The starting design is an antibody Fv that sits against a largely helical face of a Nitrosopumilus output domain-containing protein from an uncultured archaeon.

Target: MLPDINKVKKALVSLALEESLLEIGGSKLLHDVFRILYEKFQSYLPDCYDHPEYLRGVFSELDSGTADVFLESINEKLEEFAYQKPIGEFLLKISKIKCKVI

Starting design: VH: QVQLPESGPRLVKPSETLSLTCSVSGESITAENTSWTWIRQHPGKGLEWIGNIPNIENTKYSPSLKTRLTISIDTSKNQFYLRLNSATAADTAVYYCARNKGSSSSSSGESRLNAVWGQGTTVTVSS VL: DIVMTQSPLSLPVTPGEPASISCRSSQSLGLSPYSNFVDWYLQKPGQSPQLLIYLVSRRLSGVPDRFSGSGSGTYFTLKISRVEAEDVGVYYCMQATDYGRTFGQGTKVEIK

This is the structural model for those sequences.
């Protein structure tokens, strides 16, 4: 049985998202994001790894300052893993998504 | 009003493919912020989630059924499908289709979840 | 797989009295204490299931406020503050993670 390395990367991204939200707005912000993902996409925070477009719904509901801080925090938490191609691609995609939400 | 009648054969022989259709009326199956779901209920037992397609994108399947299971959409017919290969008696159940829809921007910025279920269709897998 | 265990499995009630149903998961798959997602469903006699509460505690539109959900970690509760005759049926909790969704075995609520 091959190890499921994609599950490890998915967990790392999910943890980065979760820790970023808790640091920015505590449990209230985290639960607001859970609600947005569940109501709009029937999906959960780890699903954003395979579906970064779900974060467009999150960014669009946050005020611009909060969304900027969120993106910056995600980049900082995943910086040491960005050399791994799937993580680097994830970071690039969410930056493009955030840039298009005005 | 959205309605989700399920249809398909009521009797399926073991080893054959169980195929069901959910016909969506009252809205487009491509509506934004929706997820289309199959759930089943075994005789004398509880509910089991089969799988879903959030926003008509990548399908999610129950891990225990994944190797036999296909869920698909035909947007031109406004229909949602379940296909379960290699049926066994354990697949005997009432099958429901369901739709969850969120609306985060309709009025006052409130977000609400709306859920609609079909009436269910009984499928028996037997010789 | 996550197993959801409901208690009690049968709950005879007197109208007007409170009722409480618990649901315990075999493990927490969340990466934090806030990532456990539990929904509650009711299947009234002869009807399709209906979602009552999602995300542990959020009621769907149209669900009376006598229904409330709470919990965290591995333990979750649905409470009915004053049971009415229309509340009879089988209640199911469901956990949802990116690994899948699992229903509890059901709690049959009936008027005694």
């Amino acid at each position: 049985m091959l190890p499921d390395i994609n599950k490890v990367k998915k967990a790392l991204v999910s943890l980065a998202l979760e820790e970023s939200l808790l640091e920015i707005g505590g449990s209230k912000l985290l639960h607001d994001v859970f609600r947005i993902l569940y109501e709009k996409f029937q999906s959960y925070l780890p699903d954003c790894y395979d579906h970064p477009e779900y974060l467009r719904g999150v960014f669009s509901e946050l005020d611009s300052g909060t969304a900027d801080v969120f993106l910056e925090s995600i980049n900082e938490k995943l910086e040491e893993f960005a050399y791994q191609k799937p993580i680097g691609e994830f970071l690039l995609k969410i930056s493009k998504i955030k840039c298009k939400v005005i | 009003q959205v309605q989700l009648p399920e249809s398909g054969p009521r009797l399926v022989k073991p080893s054959e493919t169980l195929s069901l259709t959910c016909s969506v009326s009252g809205e487009s199956i491509t509506a934004e912020n929706t997820s289309w779901t199959w759930i089943r209920q075994h005789p004398g037992k509880g509910l089991e989630w089969i799988g879903n397609i959030p926003n008509i994108e990548n399908t999610k399947y129950s891990p225990s059924l994944k190797t036999r299971l296909t869920i698909s959409i035909d947007t031109s017919k406004n229909q949602f499908y379940l296909r379960l290969n290699s049926a066994t008696a354990a697949d005997t159940a009432v099958y429901y289709c369901a739709r969850n829809k969120g609306s985060s921007s309709s009025s006052s910025g409130e977000s609400r979840l709306n859920a609609v279920w079909g009436q269910g269709t009984t499928v028996t897998v037997s010789s | 797989d996550i197993v959801m265990t409901q208690s009690p499995l049968s709950l005879p009630v007197t109208p007007g009295e409170p009722a409480s149903i618990s649901c315990r998961s075999s493990q927490s798959l969340g990466l934090s204490p806030y990532s456990n997602f539990v929904d509650w469903y009711l299947q009234k006699p002869g009807q399709s299931p209906q979602l009552l509460i999602y995300l542990v505690s959020r009621r769907l539109s149209g669900v009376p406020d006598r229904f409330s959900g709470s919990g965290s970690g591995t333990y979750f509760t649905l409470k009915i503050s004053r049971v009415e005759a229309e509340d009879v049926g089988v209640y199911y909790c469901m956990q949802a993670t990116d690994y899948g969704r699992t229903f509890g075995q059901g709690t049959k609520v009936e008027i005694k």

Binder residues are marked HC (heavy chain) or LC (light chain), numbered sequentially along each; unmarked residues are the target's. The LC covers Phe34, Tyr38 and Tyr44, while the HC reaches Glu39, Gln42 and Asp47. All structures and binding outcomes here are computed, not measured.

## HC 54, LC 35 and LC 58

Problem: HC Pro54 (CDR-H2) rests on Phe41, LC Ser35 (CDR-L1) grazes Phe34, and LC Arg58 (CDR-L2) lies against Arg35. What do HC Pro54Leu, LC Ser35Gln and LC Arg58Tyr do?

Solution: Predicted affinity increases, and this becomes the working design. The pose shifts, HC Leu54 meets Tyr54, and LC Gln35 hydrogen-bonds to Ser14 and Glu18. LC Tyr58 still contacts Arg35, now without charge repulsion. Any of these could contribute.

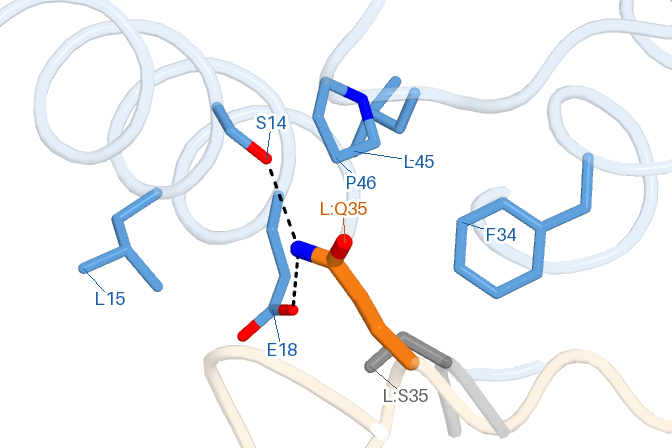
LC Ser35Gln near Ser14, Glu18 and Phe34, with the old side chain gray, the new one orange and target residues blue. The close-ups each come from a single predicted structure, whose polar contacts are dashed; only those that persist from model to model count as bonds in the text.

## LC 58 and 101

Problem: LC Tyr58 leans on Arg35, and LC Arg101 (CDR-L3) brushes Gln42 and Tyr44. How do LC Tyr58Phe and Arg101Lys fare?

Solution: The pair is predicted to be neutral and is not kept. LC Phe58 maintains the Arg35 contact, suggesting the hydroxyl is dispensable, and LC Lys101 stays peripheral.

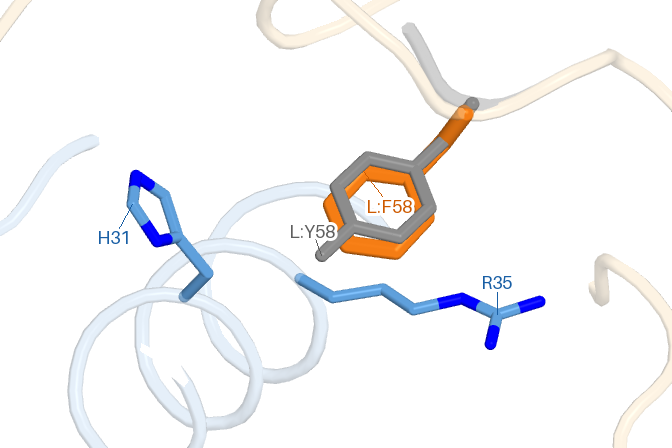
LC Tyr58Phe beside His31 and Arg35.

## LC 37, 39 and 54

Problem: In CDR-L1, LC Phe37 nestles against Phe34, Tyr44 and Pro46, and LC Asp39 hydrogen-bonds to Tyr38. Framework LC Tyr54 contacts Tyr38 and hydrogen-bonds to Glu39. What about LC Phe37Leu, Asp39Phe and Tyr54Trp?

Solution: Computed binding goes down sharply, so the working design stands. No reliable pose emerges, though losing one ring while adding bulk around Tyr38 could spoil the fit.

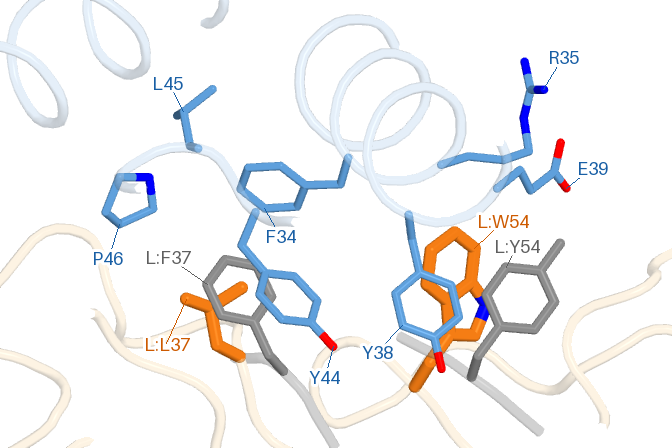
LC Tyr54Trp and Phe37Leu with Phe34, Tyr38, Glu39 and Tyr44.

## LC 31 and 54

Problem: LC Leu31 (CDR-L1) covers Ala11 and Leu15, and LC Tyr54 bonds to Glu39. What follows from LC Leu31Val and Tyr54Phe?

Solution: The variant ranks about level and is set aside. LC Val31 covers the same patch, while LC Phe54 keeps Tyr38 but loses Glu39, so that hydrogen bond appears optional.

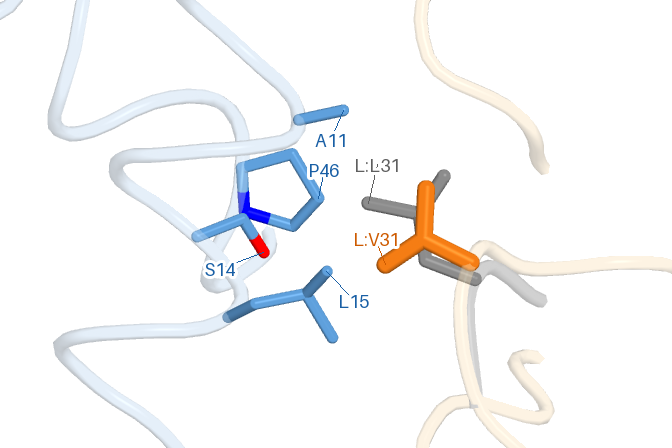
LC Leu31Val by Ala11 and Leu15.

## HC 105 and 109

Problem: In CDR-H3, HC Ser105 skims Lys40 and Glu61, and HC Gly109 has no lasting contact. What happens with HC Ser105Arg and Gly109Trp?

Solution: They are expected to hurt and are dropped. HC Arg105 only grazes Glu61, and HC Trp109 finds no stable partner. The contacts leave the decline unexplained.

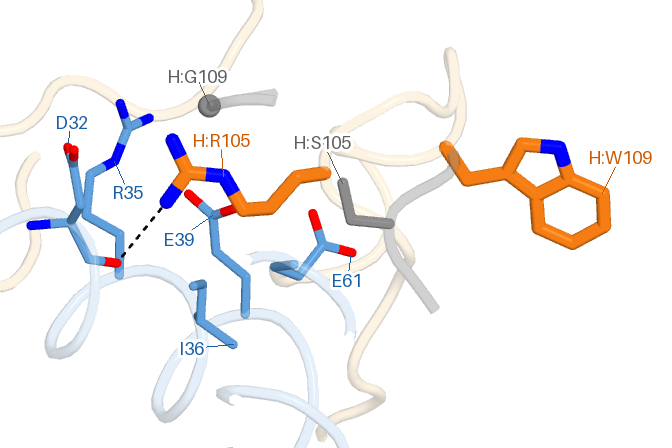
HC Gly109Trp and Ser105Arg near Arg35, Glu39 and Glu61, with the old binder overlaid on the new pose.

## LC 34, 37 and 58

Problem: LC Tyr34 (CDR-L1) lies across Glu18, Leu22 and Leu30, LC Phe37 against Phe34 and Tyr44, and LC Tyr58 against Arg35. Where do LC Tyr34Trp, Phe37Tyr and Tyr58Arg lead?

Solution: Predicted affinity decreases, and none is retained. LC Tyr37 gains a hydrogen bond to the Leu45 backbone, but LC Trp34 loses Leu22 and LC Arg58 again faces Arg35. Poorer packing and renewed repulsion may outweigh the bond.

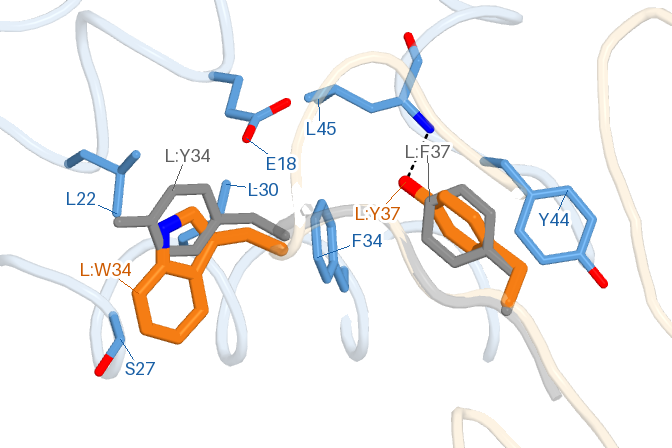
LC Tyr34Trp and Phe37Tyr among Leu22, Leu30, Phe34 and Leu45.

## LC 34, 37 and 55

Problem: Alongside the CDR-L1 rings, LC Leu55 (CDR-L2) touches Phe34, Arg35, Tyr38 and Tyr44. What do LC Tyr34Arg, Phe37Arg and Leu55Ser bring?

Solution: The variant ranks far lower and is discarded. LC Arg34 forms a salt bridge with Glu18, but LC Arg37 loses Phe34 and LC Ser55 hardly reaches the target. This aromatic patch probably needs nonpolar cover.

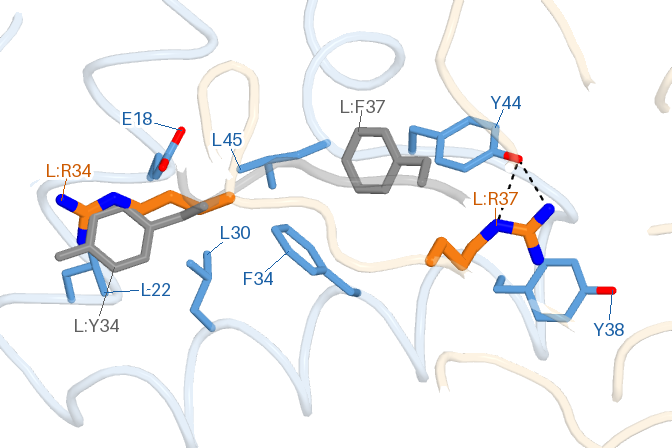
LC Tyr34Arg and Phe37Arg around Glu18, Phe34 and Tyr44.

## HC 101, LC 37 and LC 54

Problem: HC Lys101 (CDR-H3) brushes Gln42, while LC Phe37 and LC Tyr54 engage the target's aromatic patch. How do HC Lys101Arg, LC Phe37Ile and LC Tyr54Met compare?

Solution: They are predicted to be strongly deleterious and are left behind. Without a dependable pose, one can only suspect that aliphatic side chains substitute poorly for the two flat rings.

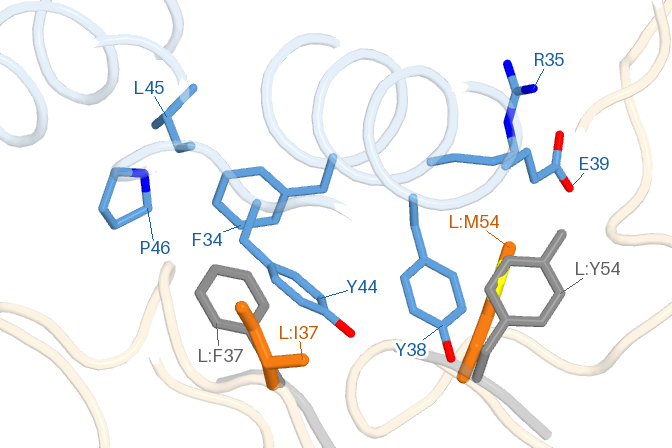
LC Tyr54Met and Phe37Ile with Phe34, Tyr38 and Tyr44.

## HC 102 and LC 37

Problem: HC Gly102 (CDR-H3) lightly touches Glu39 and Gln42, and LC Phe37 meets Phe34, Tyr44 and Pro46. What comes of HC Gly102Asn and LC Phe37Met?

Solution: Computed binding falls steeply, and neither carries forward. The pose is again uncertain. The lost ring may matter, as may adding a side chain where the HC backbone approaches the target.

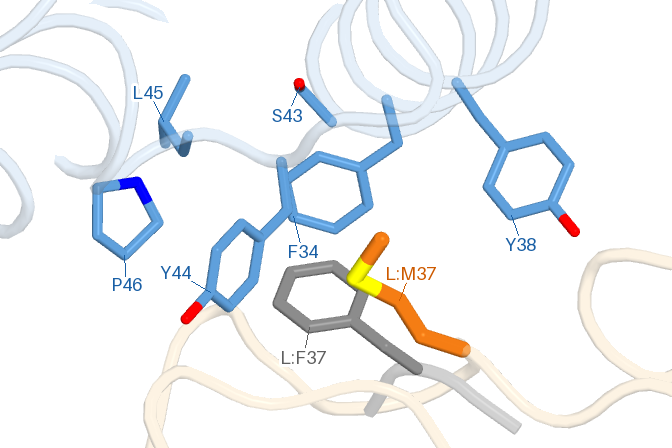
LC Phe37Met near Phe34, Tyr44 and Pro46.

## HC 100, HC 105 and LC 55

Problem: HC Asn100 (CDR-H3) contacts Gln42, HC Ser105 skims Lys40 and Glu61, and LC Leu55 spans the aromatic patch. What about HC Asn100His, HC Ser105Thr and LC Leu55His?

Solution: Predicted affinity decreases greatly, leaving the working design unchanged. HC His100 keeps Gln42 and HC Thr105 sits free, but LC His55 retains only Phe34, and LC Phe37 loses that partner. Disrupted hydrophobic packing is a plausible cause.

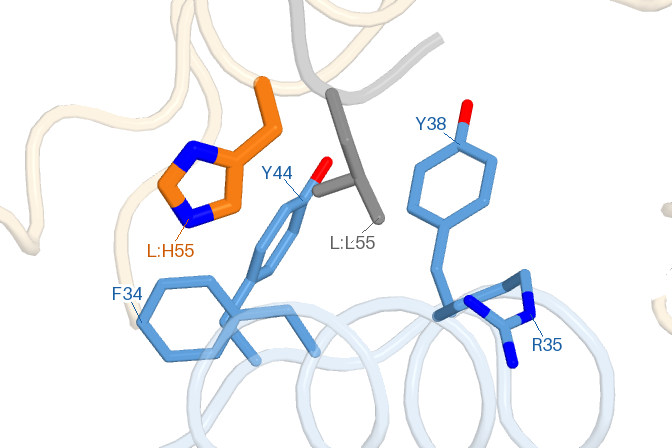
LC Leu55His facing Phe34, Arg35, Tyr38 and Tyr44.

## HC 100 and LC 99

Problem: HC Asn100 sits on Gln42, and LC Tyr99 (CDR-L3) grazes Lys7. What do HC Asn100Tyr and LC Tyr99Asp do?

Solution: The pair is expected to help and joins the working design. HC Tyr100 stays on Gln42, and LC Asp99 forms a salt bridge with Lys7, although LC Asp98 loses its bridge to Lys10. HC Gly102 gains a backbone hydrogen bond with Glu39. The new charge pairing may contribute, but neither change is isolated.

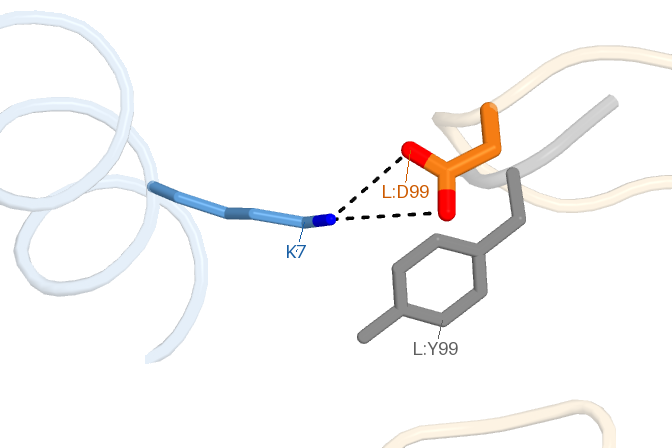
LC Tyr99Asp beside Lys7.

## HC 109, LC 37 and LC 39

Problem: HC Gly109 now brushes Arg35, LC Phe37 contacts Phe34 and Tyr44, and LC Asp39 bonds to Tyr38. How do HC Gly109Trp, LC Phe37Val and LC Asp39Tyr fare?

Solution: This variant ranks much lower and is not adopted. It has no trustworthy pose. Valine may underfill the ring's space, while tyrosine may crowd Tyr38.

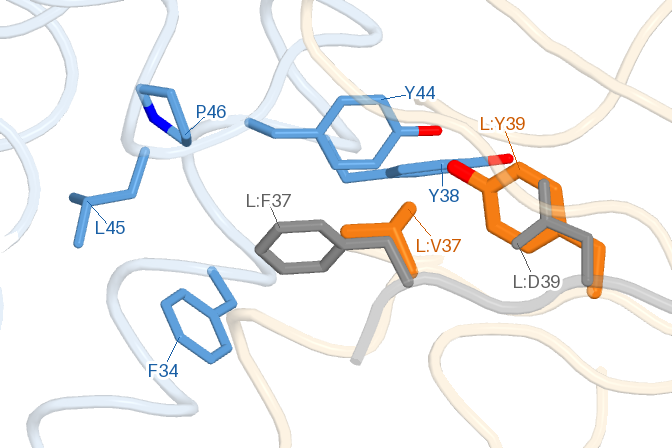
LC Phe37Val and Asp39Tyr near Phe34, Tyr38 and Tyr44, overlaid on the earlier design's pose.

## LC 34 and 37

Problem: LC Tyr34 covers Glu18, Leu22 and Leu30, while LC Phe37 meets Phe34 and Tyr44. What happens with LC Tyr34Arg and Phe37Met?

Solution: Computed binding goes down, so both rings stay. LC Arg34 pairs with Glu18, but LC Met37 trades Phe34 for Tyr38. The salt bridge apparently cannot repay the lost aromatic packing.

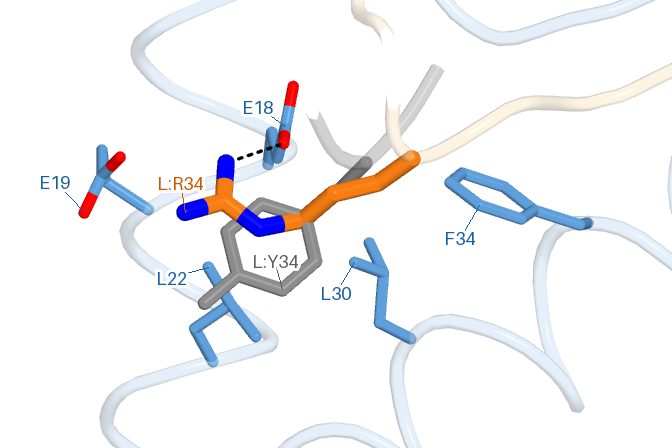
LC Tyr34Arg with Glu18, Leu22, Leu30 and Phe34.

## HC 56, LC 97 and LC 98

Problem: HC Ile56 (CDR-H2) and LC Thr97 (CDR-L3) lack persistent contacts, while LC Asp98 touches Lys10. What follows from HC Ile56Asn, LC Thr97Asn and LC Asp98Glu?

Solution: They are predicted to be beneficial and are kept. The longer LC Glu98 reaches Pro46 as well as Lys10, HC Asn56 brushes Glu53, and LC Asn97 grazes Tyr44. These small additions only partly explain the gain.

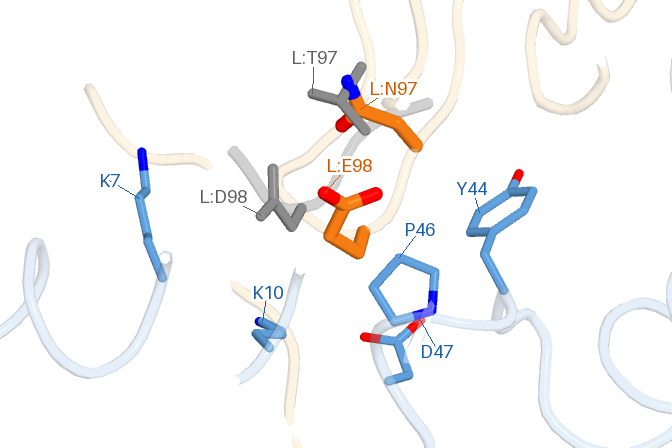
LC Asp98Glu and Thr97Asn near Lys10, Tyr44 and Pro46.

## The resulting design

That last variant is the best overall, with a confidently modelled interface and far higher predicted affinity than the start. It carries HC Pro54Leu, Ile56Asn and Asn100Tyr, plus LC Ser35Gln, Arg58Tyr, Thr97Asn, Asp98Glu and Tyr99Asp.

Final design: VH: QVQLPESGPRLVKPSETLSLTCSVSGESITAENTSWTWIRQHPGKGLEWIGNILNNENTKYSPSLKTRLTISIDTSKNQFYLRLNSATAADTAVYYCARYKGSSSSSSGESRLNAVWGQGTTVTVSS VL: DIVMTQSPLSLPVTPGEPASISCRSSQSLGLSPYQNFVDWYLQKPGQSPQLLIYLVSYRLSGVPDRFSGSGSGTYFTLKISRVEAEDVGVYYCMQANEDGRTFGQGTKVEIK

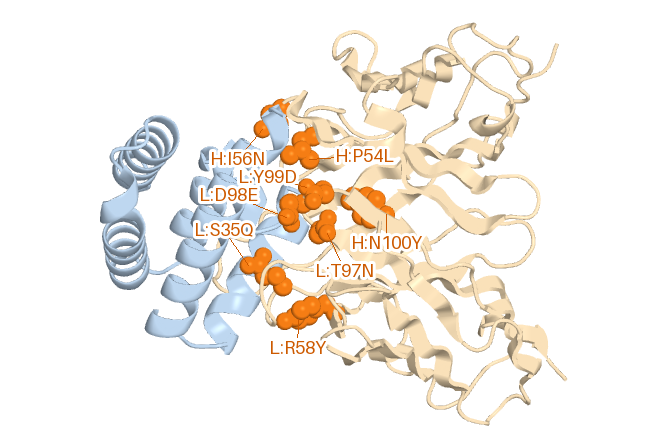
The final complex, target pale blue and binder pale orange, with changed side chains as orange spheres.

## What this target wants

The predictions favor nonpolar cover over Phe34, Tyr38 and Tyr44, supplied by LC Phe37, LC Leu55 and a tyrosine or phenylalanine at LC 54. They also favor LC Tyr34 over Leu22 and Leu30, and a small hydrogen-bonding LC Asp39 beside Tyr38.

Around that core, the higher-ranked designs offer LC Gln35 to Ser14 and Glu18, an uncharged ring at LC 58 to Arg35, and acids at LC 98 and 99 to Lys10 and Lys7. HC Leu54 covers Phe41 and Tyr54, HC Tyr100 meets Gln42, and HC Gly102 bonds to Glu39 through its backbone.

The predictions argue against replacing LC Phe37, putting polar residues at LC 55, enlarging LC 39 or HC 109, and setting arginine against Arg35. Because changes always come in groups, these are patterns across variants rather than isolated effects.